Mutating a minibinder against a rubrerythrin domain

An isoleucine, approached by two binder helices and neighbored by charged residues, marks this helical site on a rubrerythrin diiron-binding domain-containing protein from Spirochaetota.

Target sequence: MDELMQALKNAMKSEIDSVTIYSEAALRAESDVAQFFASRAEEEKRHYNWLLSYYKELLGGQMPTINLAAEIQASQHKSPIFSQDFLTRVASDRHVSAAVSSAVLLELNATQHYQKMADLAEEPHLKAFFRSLSEWEMRHYEELLKIQEDSRHYWFEEQNFEPF

Starting binder, 91 residues: SDEEEDEELDKLSNEEKEELLEFYESILFALIFVLENNRDFMRKKLKEVKDGKVSMKDAKKELMDNIKLHMEIITESFKTKAKGLRTKAKL

Predicted structure:
Amino acid sequence: MDELMQALKNAMKSEIDSVTIYSEAALRAESDVAQFFASRAEEEKRHYNWLLSYYKELLGGQMPTINLAAEIQASQHKSPIFSQDFLTRVASDRHVSAAVSSAVLLELNATQHYQKMADLAEEPHLKAFFRSLSEWEMRHYEELLKIQEDSRHYWFEEQNFEPF
Amino acid sequence: SDEEEDEELDKLSNEEKEELLEFYESILFALIFVLENNRDFMRKKLKEVKDGKVSMKDAKKELMDNIKLHMEIITESFKTKAKGLRTKAKL
Repeated sequence: MDELMQALKNAMKSEIDSVTIYSEAALRAESDVAQFFASRAEEEKRHYNWLLSYYKELLGGQMPTINLAAEIQASQHKSPIFSQDFLTRVASDRHVSAAVSSAVLLELNATQHYQKMADLAEEPHLKAFFRSLSEWEMRHYEELLKIQEDSRHYWFEEQNFEPF
Repeated sequence: SDEEEDEELDKLSNEEKEELLEFYESILFALIFVLENNRDFMRKKLKEVKDGKVSMKDAKKELMDNIKLHMEIITESFKTKAKGLRTKAKL
């Protein structure tokens, strides 16, 4: 229980870090890139609030009563298709590109952390909740990697360079 | 000692200065999120008190516990960010 409670606090801290990175990126970016990052910041705020809800229930010595895994499934969205203009904007802004790189690391760490929390949780709904969050963050990680790779491709093609 | 630190800070490269400013800016974004979360929680609890769903005594405890938790989490976030700085020796 103490290990799980600490892991929940660590997860909430990580979600604040994600909110921060995405919010900063949204402020600096333009048009559809800003909207992408702002939407991601809102998603991470929801993750934070879900974690907070579970933390408070467990702190009071109660088993979780809300099946948040079902709410996560109901709220998931398909990954967007990123236009050439989107990818060019990411590639041309050093601060936005750096934010993507930072977010890649955060999402991978979050994926791994939620998997570990699922292993620690004994209550089936909490275990399912953490598994669902791990899968959600894995999709975020994969999307960011694709943005990073595809934006580098456009950058090099625009420069008439072929990277190694 | 403070004068030596000021001289070291003035000698930072533009890249190092940008890193430190981005660090401080990220701390401000985290603080804004935490403050907004606490405000929203407070408004929810006050409505529950007005509706008779929660006593004022219980609401007060929940509000103070919520503030304490968020201050703990944001402090750990700040510590983690500071440890990750390449120029951390100059903070």

That isoleucine is target I16, and at the start it meets F33 from the binder's second helix and I74 from its third. All structures here are computed, and every verdict reflects a predicted interface score, with no affinity measured. Mutations are always in the binder, and each variant is made from, and compared with, the best design so far.

1. What does V34I/S77F do, when V34 in helix 2 grazes target I16 and S77 in helix 3 hydrogen-bonds to target D17? The variant is superior by the score, and both mutations are kept. F77 rests against target I16 and D17, while I34 only brushes target I16 and Y48. Covering nonpolar surface with the ring plausibly outweighs the lost hydrogen bond, though neither mutation is tested alone.

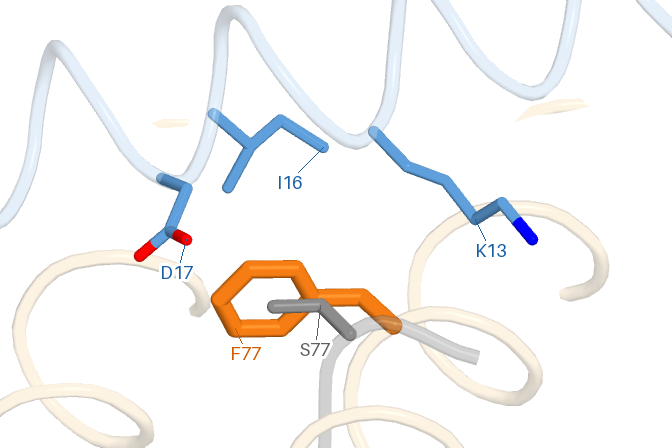
S77F near target K13, I16 and D17, with the old side chain gray, the new one orange and target residues blue. Throughout, dashed lines are the polar contacts of just the one model drawn; a bond that most other predictions lack is treated as absent in the text.

2. How does K81G fare, replacing a helix 3 lysine that forms a salt bridge with target D17? It is computed to be strongly unfavorable and is dropped. G81 hardly reaches the aspartate. The missing charge pair is the likely cause, perhaps compounded by glycine's tendency to loosen a helix.

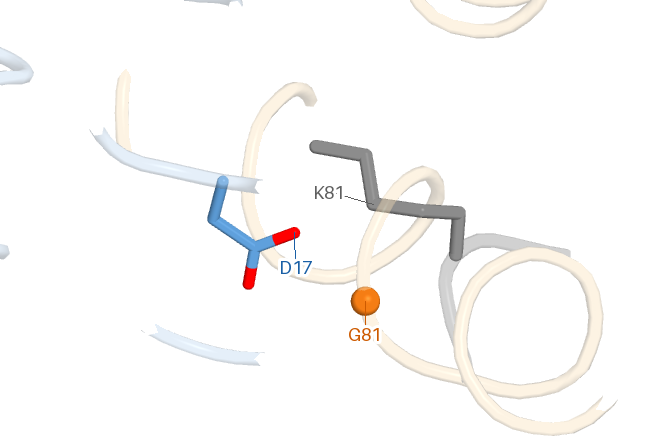
K81G beside target D17.

3. What follows from E22D/A30S/E72H, where E22 has no steady partner, A30 skims target I16 and T20, and E72 pairs with target K9? The result is far inferior by the score. H72 loses the salt bridge and the pose shifts, separating binder E25 from target R28. In helix 2, D22 and S30 engage as little as their predecessors, so position 72 is the leading suspect.

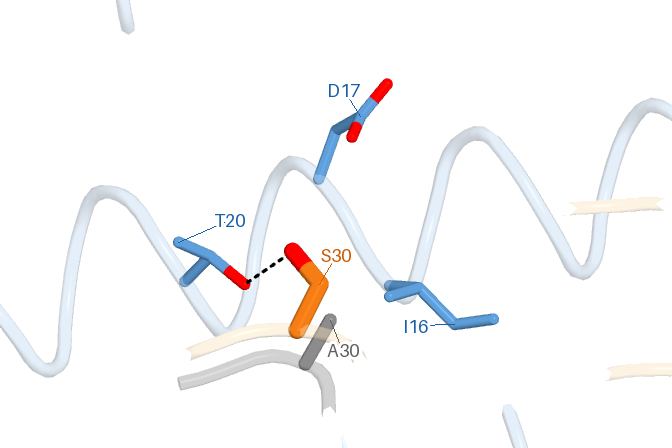
A30S with target I16, D17 and T20.

4. What about E22V/F77M/K81H, which changes the unpartnered E22, the ring over target I16 and D17, and the lysine paired with that aspartate? It is computed to be highly unfavorable. M77 lies against target K13 and I16, but H81 merely grazes target D17, as V22 does target E24. Losing the salt bridge may explain much of this, in line with K81G.

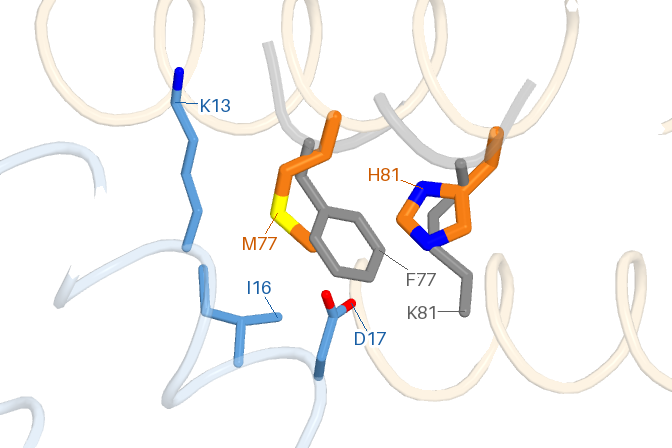
F77M/K81H facing target K13, I16 and D17.

5. How does F33R/I73L/F77S compare, with F33 nestled among target I16, V19, K45 and Y48, I73 against target M12, and F77 over target I16 and D17? By the score it is greatly inferior. No reliable pose emerges, so the new contacts are unknown. Removing both rings probably strips the nonpolar core, and arginine could be repelled by target K45.

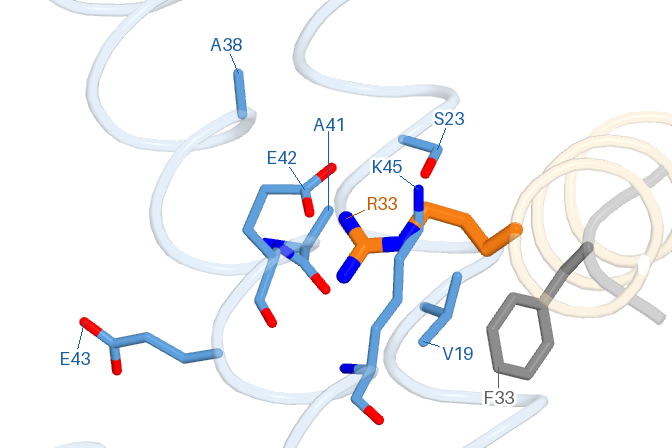
F33R laid onto the earlier design's pose, with target residues including V19, S23, E42 and K45.

6. What happens with F33W/E76D/F77V, which alters the same two rings and a helix 3 glutamate bridging target K9 and K13? The combination is computed to be very unfavorable. W33 keeps the phenylalanine's partners, D76 pairs only with target K13, and V77 leans on that lysine instead of target I16 and D17. Shorter reach at 76 and 77 may be responsible, though tryptophan could also fit poorly.

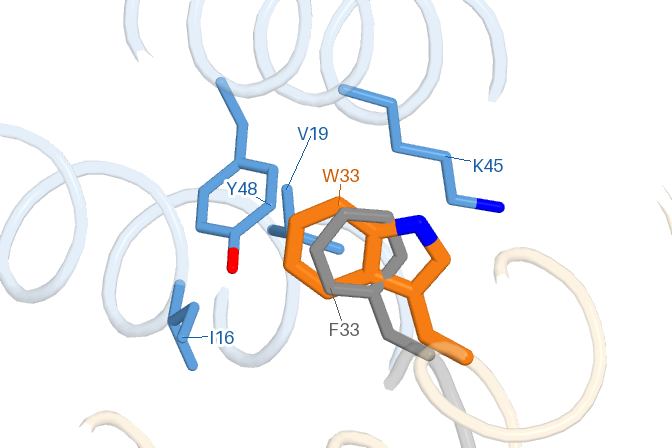
F33W among target I16, V19, K45 and Y48.

7. Does K50R matter, at a helix 2 position with no lasting target contact? The score is essentially unchanged, and the mutation is not kept. R50 finds no partner either, as might be expected of a charge-preserving swap away from the interface.

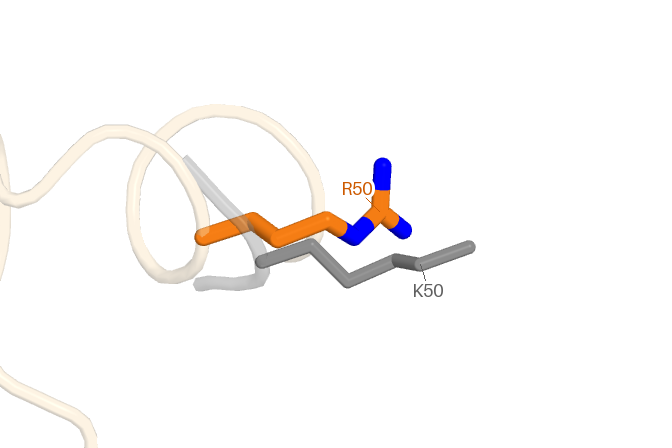
K50R, with no target residue close enough to draw.

8. Where does I34W/L69M/F77N lead, given that I34 brushes target I16 and Y48, L69 in helix 3 meets target L52 and Y55, and F77 covers target I16 and D17? It proves far inferior by the score. W34 has no steady partner, yet M69 adds target K56 and L59. N77 touches target I16 and hydrogen-bonds to target D17 and the K13 backbone. These contacts do not readily explain the drop, though an amide may be a poor substitute for a broad ring.

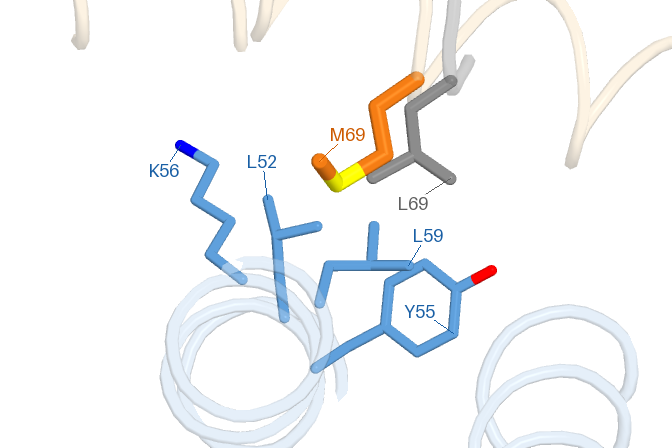
L69M alongside target L52, Y55, K56 and L59.

9. What is the effect of E72D/E76K/F77I, when E72 pairs with target K9, E76 with target K9 and K13, and F77 sits over target I16 and D17? The set is computed to be strongly unfavorable, and the binder cannot be placed with confidence. Repulsion between K76 and the target lysines is one plausible cause, inseparable here from the other changes.

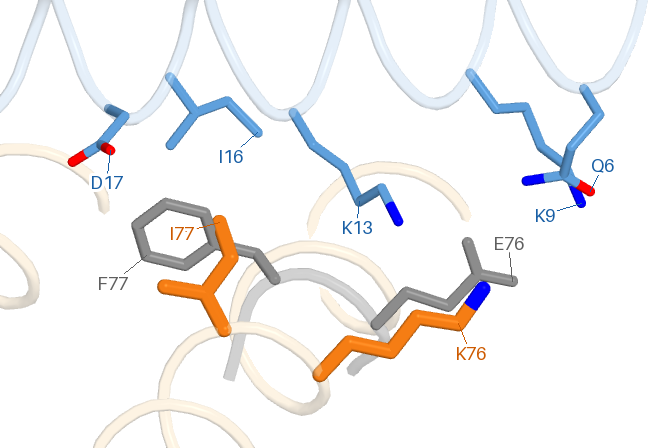
E76K/F77I laid onto the earlier design's pose, near target Q6, K9, K13, I16 and D17.

10. How does E25H/F77R turn out, replacing a helix 2 glutamate that pairs with target R28 near the like-charged target E24, along with the ring over target I16 and D17? This variant is inferior by the score. H25 hydrogen-bonds to target E24, while R77 lies along target K13 and I16 and forms a salt bridge with target D17. The new interactions apparently fall short of replacing the ring and the old charge pair.

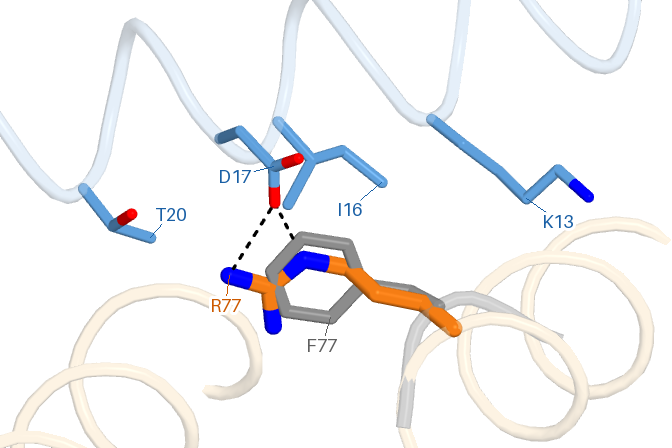
F77R with target K13, I16, D17 and T20.

11. What comes of E36Y/L69F, where E36 in helix 2 just reaches target K45 and L69 rests on target L52 and Y55? The pair is computed to be highly unfavorable. With no trustworthy pose, contacts offer no explanation. A rigid ring may be too bulky at 69, but Y36 could also be at fault.

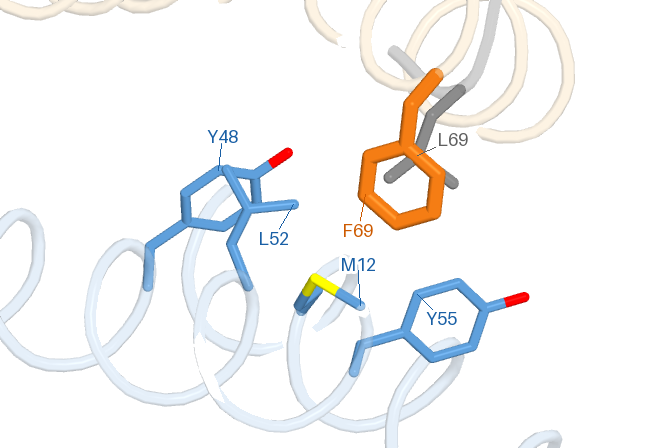
L69F near target M12, Y48, L52 and Y55.

12. What does E25K/F29K change, with E25 close to target E24 and R28, and F29 in helix 2 spread across target T20, S23, E24 and L27? It comes out about level by the score and is not adopted. K25 has no steady partner, while K29 still lies against target T20 and E24. Lysine's long hydrocarbon stem may partly stand in for the ring, and new helix 3 contacts with target Q6, K9 and K13 may offset the losses.

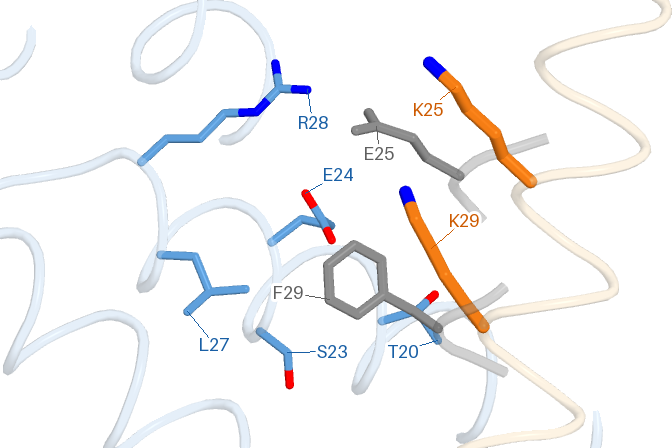
E25K/F29K opposite target T20, S23, E24, L27 and R28.

13. How about S26D/L69F/E76A, when S26 in helix 2 skims target D17 and T20, L69 meets target L52 and Y55, and E76 bridges target K9 and K13? The design is greatly inferior by the score, and its placement is uncertain. Each mutation could contribute: D26 brings an acid near target D17, F69 adds bulk, and A76 cannot form salt bridges.

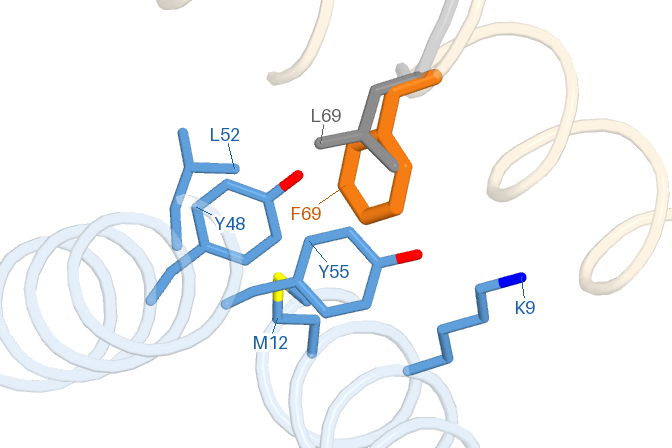
L69F with target K9, M12, Y48, L52 and Y55.

14. What results from E22Q/E36D/E72K, given an unpartnered E22, an E36 grazing target K45 and an E72 paired with target K9? It is computed to be very unfavorable, with no dependable pose. Reversing the charge opposite target K9 seems the likeliest reason, although that mutation is not isolated.

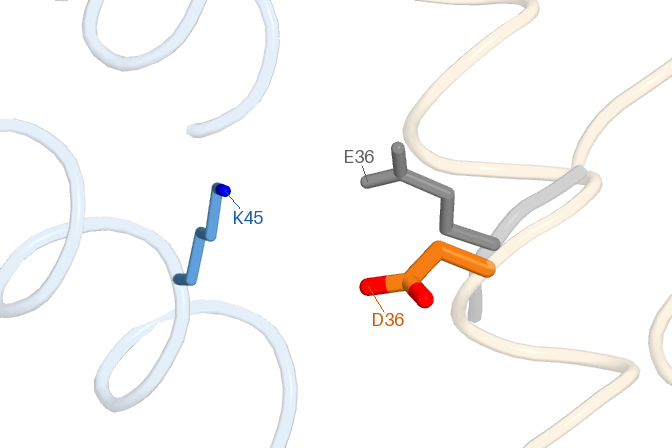
E36D laid onto the earlier design's pose, beside target K45.

15. What does L69I do on its own, reshaping the side chain that rests on target L52 and Y55? It is computed to be favorable and joins the best design so far. I69 contacts target Y55, K56 and L59, and binder I73 gains contact with target K9. Since leucine and isoleucine are the same size, the benefit probably comes from how the branching fits this patch.

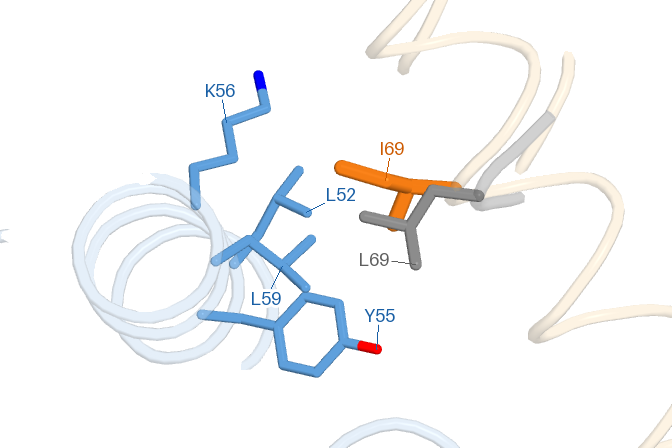
L69I against target L52, Y55, K56 and L59.

16. Does K11G make a difference, at a helix 1 position lacking any steady target contact? The score stays about the same, and the lysine is retained. G11 has no partner either, which probably explains why glycine is tolerated here.

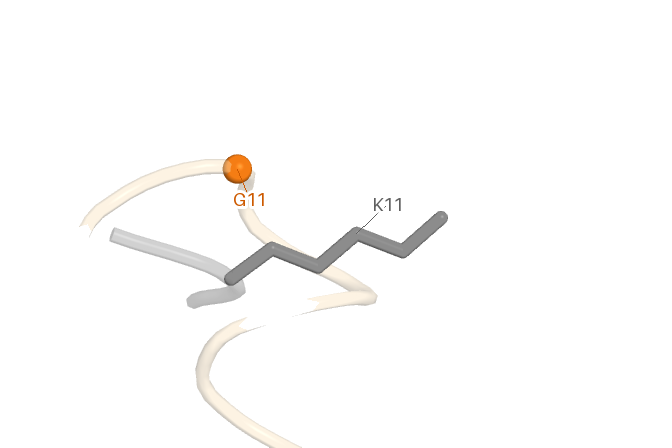
K11G, with the old binder laid onto the new pose and no target residue near enough to show.

17. How does E36L/N66S fare, with E36 lightly touching target K45 and N66 in helix 3 both lying against and hydrogen-bonding to target K56? It is far inferior by the score. L36 has no steady partner, S66 scarcely reaches target K56, and binder I69 loses target L59. Serine may be too short to secure this end of the interface, though losing the acid at 36 could matter too.

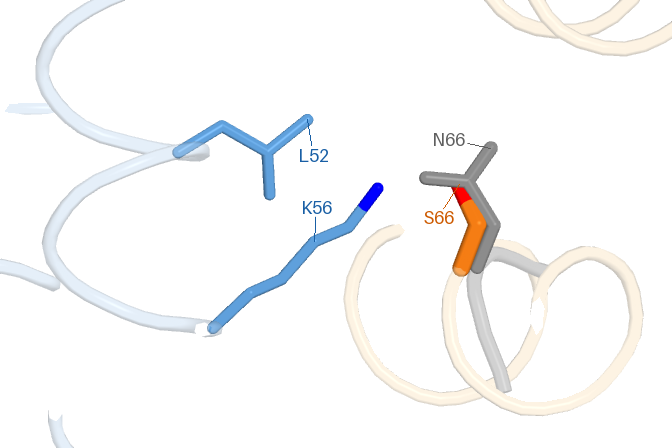
N66S near target L52 and K56.

18. What happens with F29L/H70N/T87V, where F29 lies on target T20, S23 and E24, H70 in helix 3 presses against and hydrogen-bonds to target Y48, and loop residue T87 has no steady partner? The variant is superior by the score, and all three mutations are kept. L29 retains the ring's partners, N70 keeps the hydrogen bond, and V87 stays unengaged. Binder I34 now packs against target Y48, I69 regains target L52, and E36 pairs with target K45, although E25 loses target R28. Smaller side chains at 29 and 70 may let their neighbors settle in, but no single mutation can be credited.

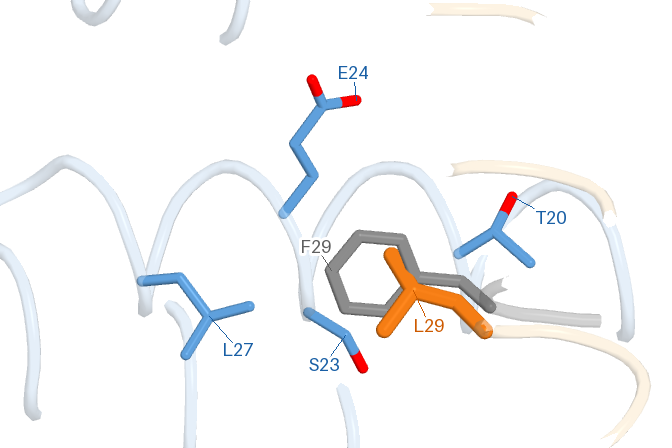
F29L with target T20, S23, E24 and L27.

The best design overall is variant 18, which carries F29L/V34I/L69I/H70N/S77F/T87V. It is far superior to the start by the score, and its interface is predicted with confidence.

Final sequence: SDEEEDEELDKLSNEEKEELLEFYESILLALIFILENNRDFMRKKLKEVKDGKVSMKDAKKELMDNIKINMEIITEFFKTKAKGLRVKAKL

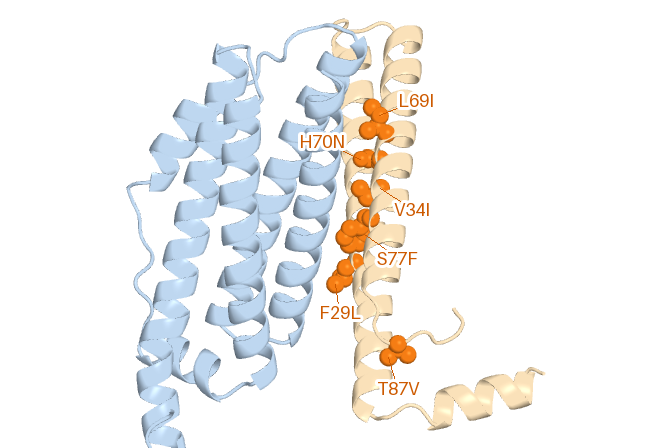
The whole final complex, with the target pale blue, the binder pale orange and side chains that differ from the start as orange spheres.

What, then, does this target want from a binder? The predictions favor a nonpolar core around target I16, built from binder F33, I74 and F77, with I34 on target Y48 and I73 on target M12. Every variant that replaces F77 is inferior, though each carries other mutations. At binder position 69, isoleucine is preferred to leucine for the patch around target Y55. Position 29 appears more permissive and need not be aromatic.

Around that core, the predictions favor matched polar partners. The clearest is binder K81 opposite target D17. Combined mutations also suggest keeping glutamates at 72 and 76 near target K9 and K13, although E72 makes no steady contact in the final model. That model also pairs binder E36 with target K45, and uses N37, N66 and N70 to hydrogen-bond to target N49, K56 and Y48, respectively.

The computed results argue against glycine at 81 and, more tentatively, against giving up the core phenylalanines, placing phenylalanine at 69, shortening N66, or setting positive charges opposite target K9 and K13. Single mutations away from the interface, at 11 and 50, leave predicted binding about the same.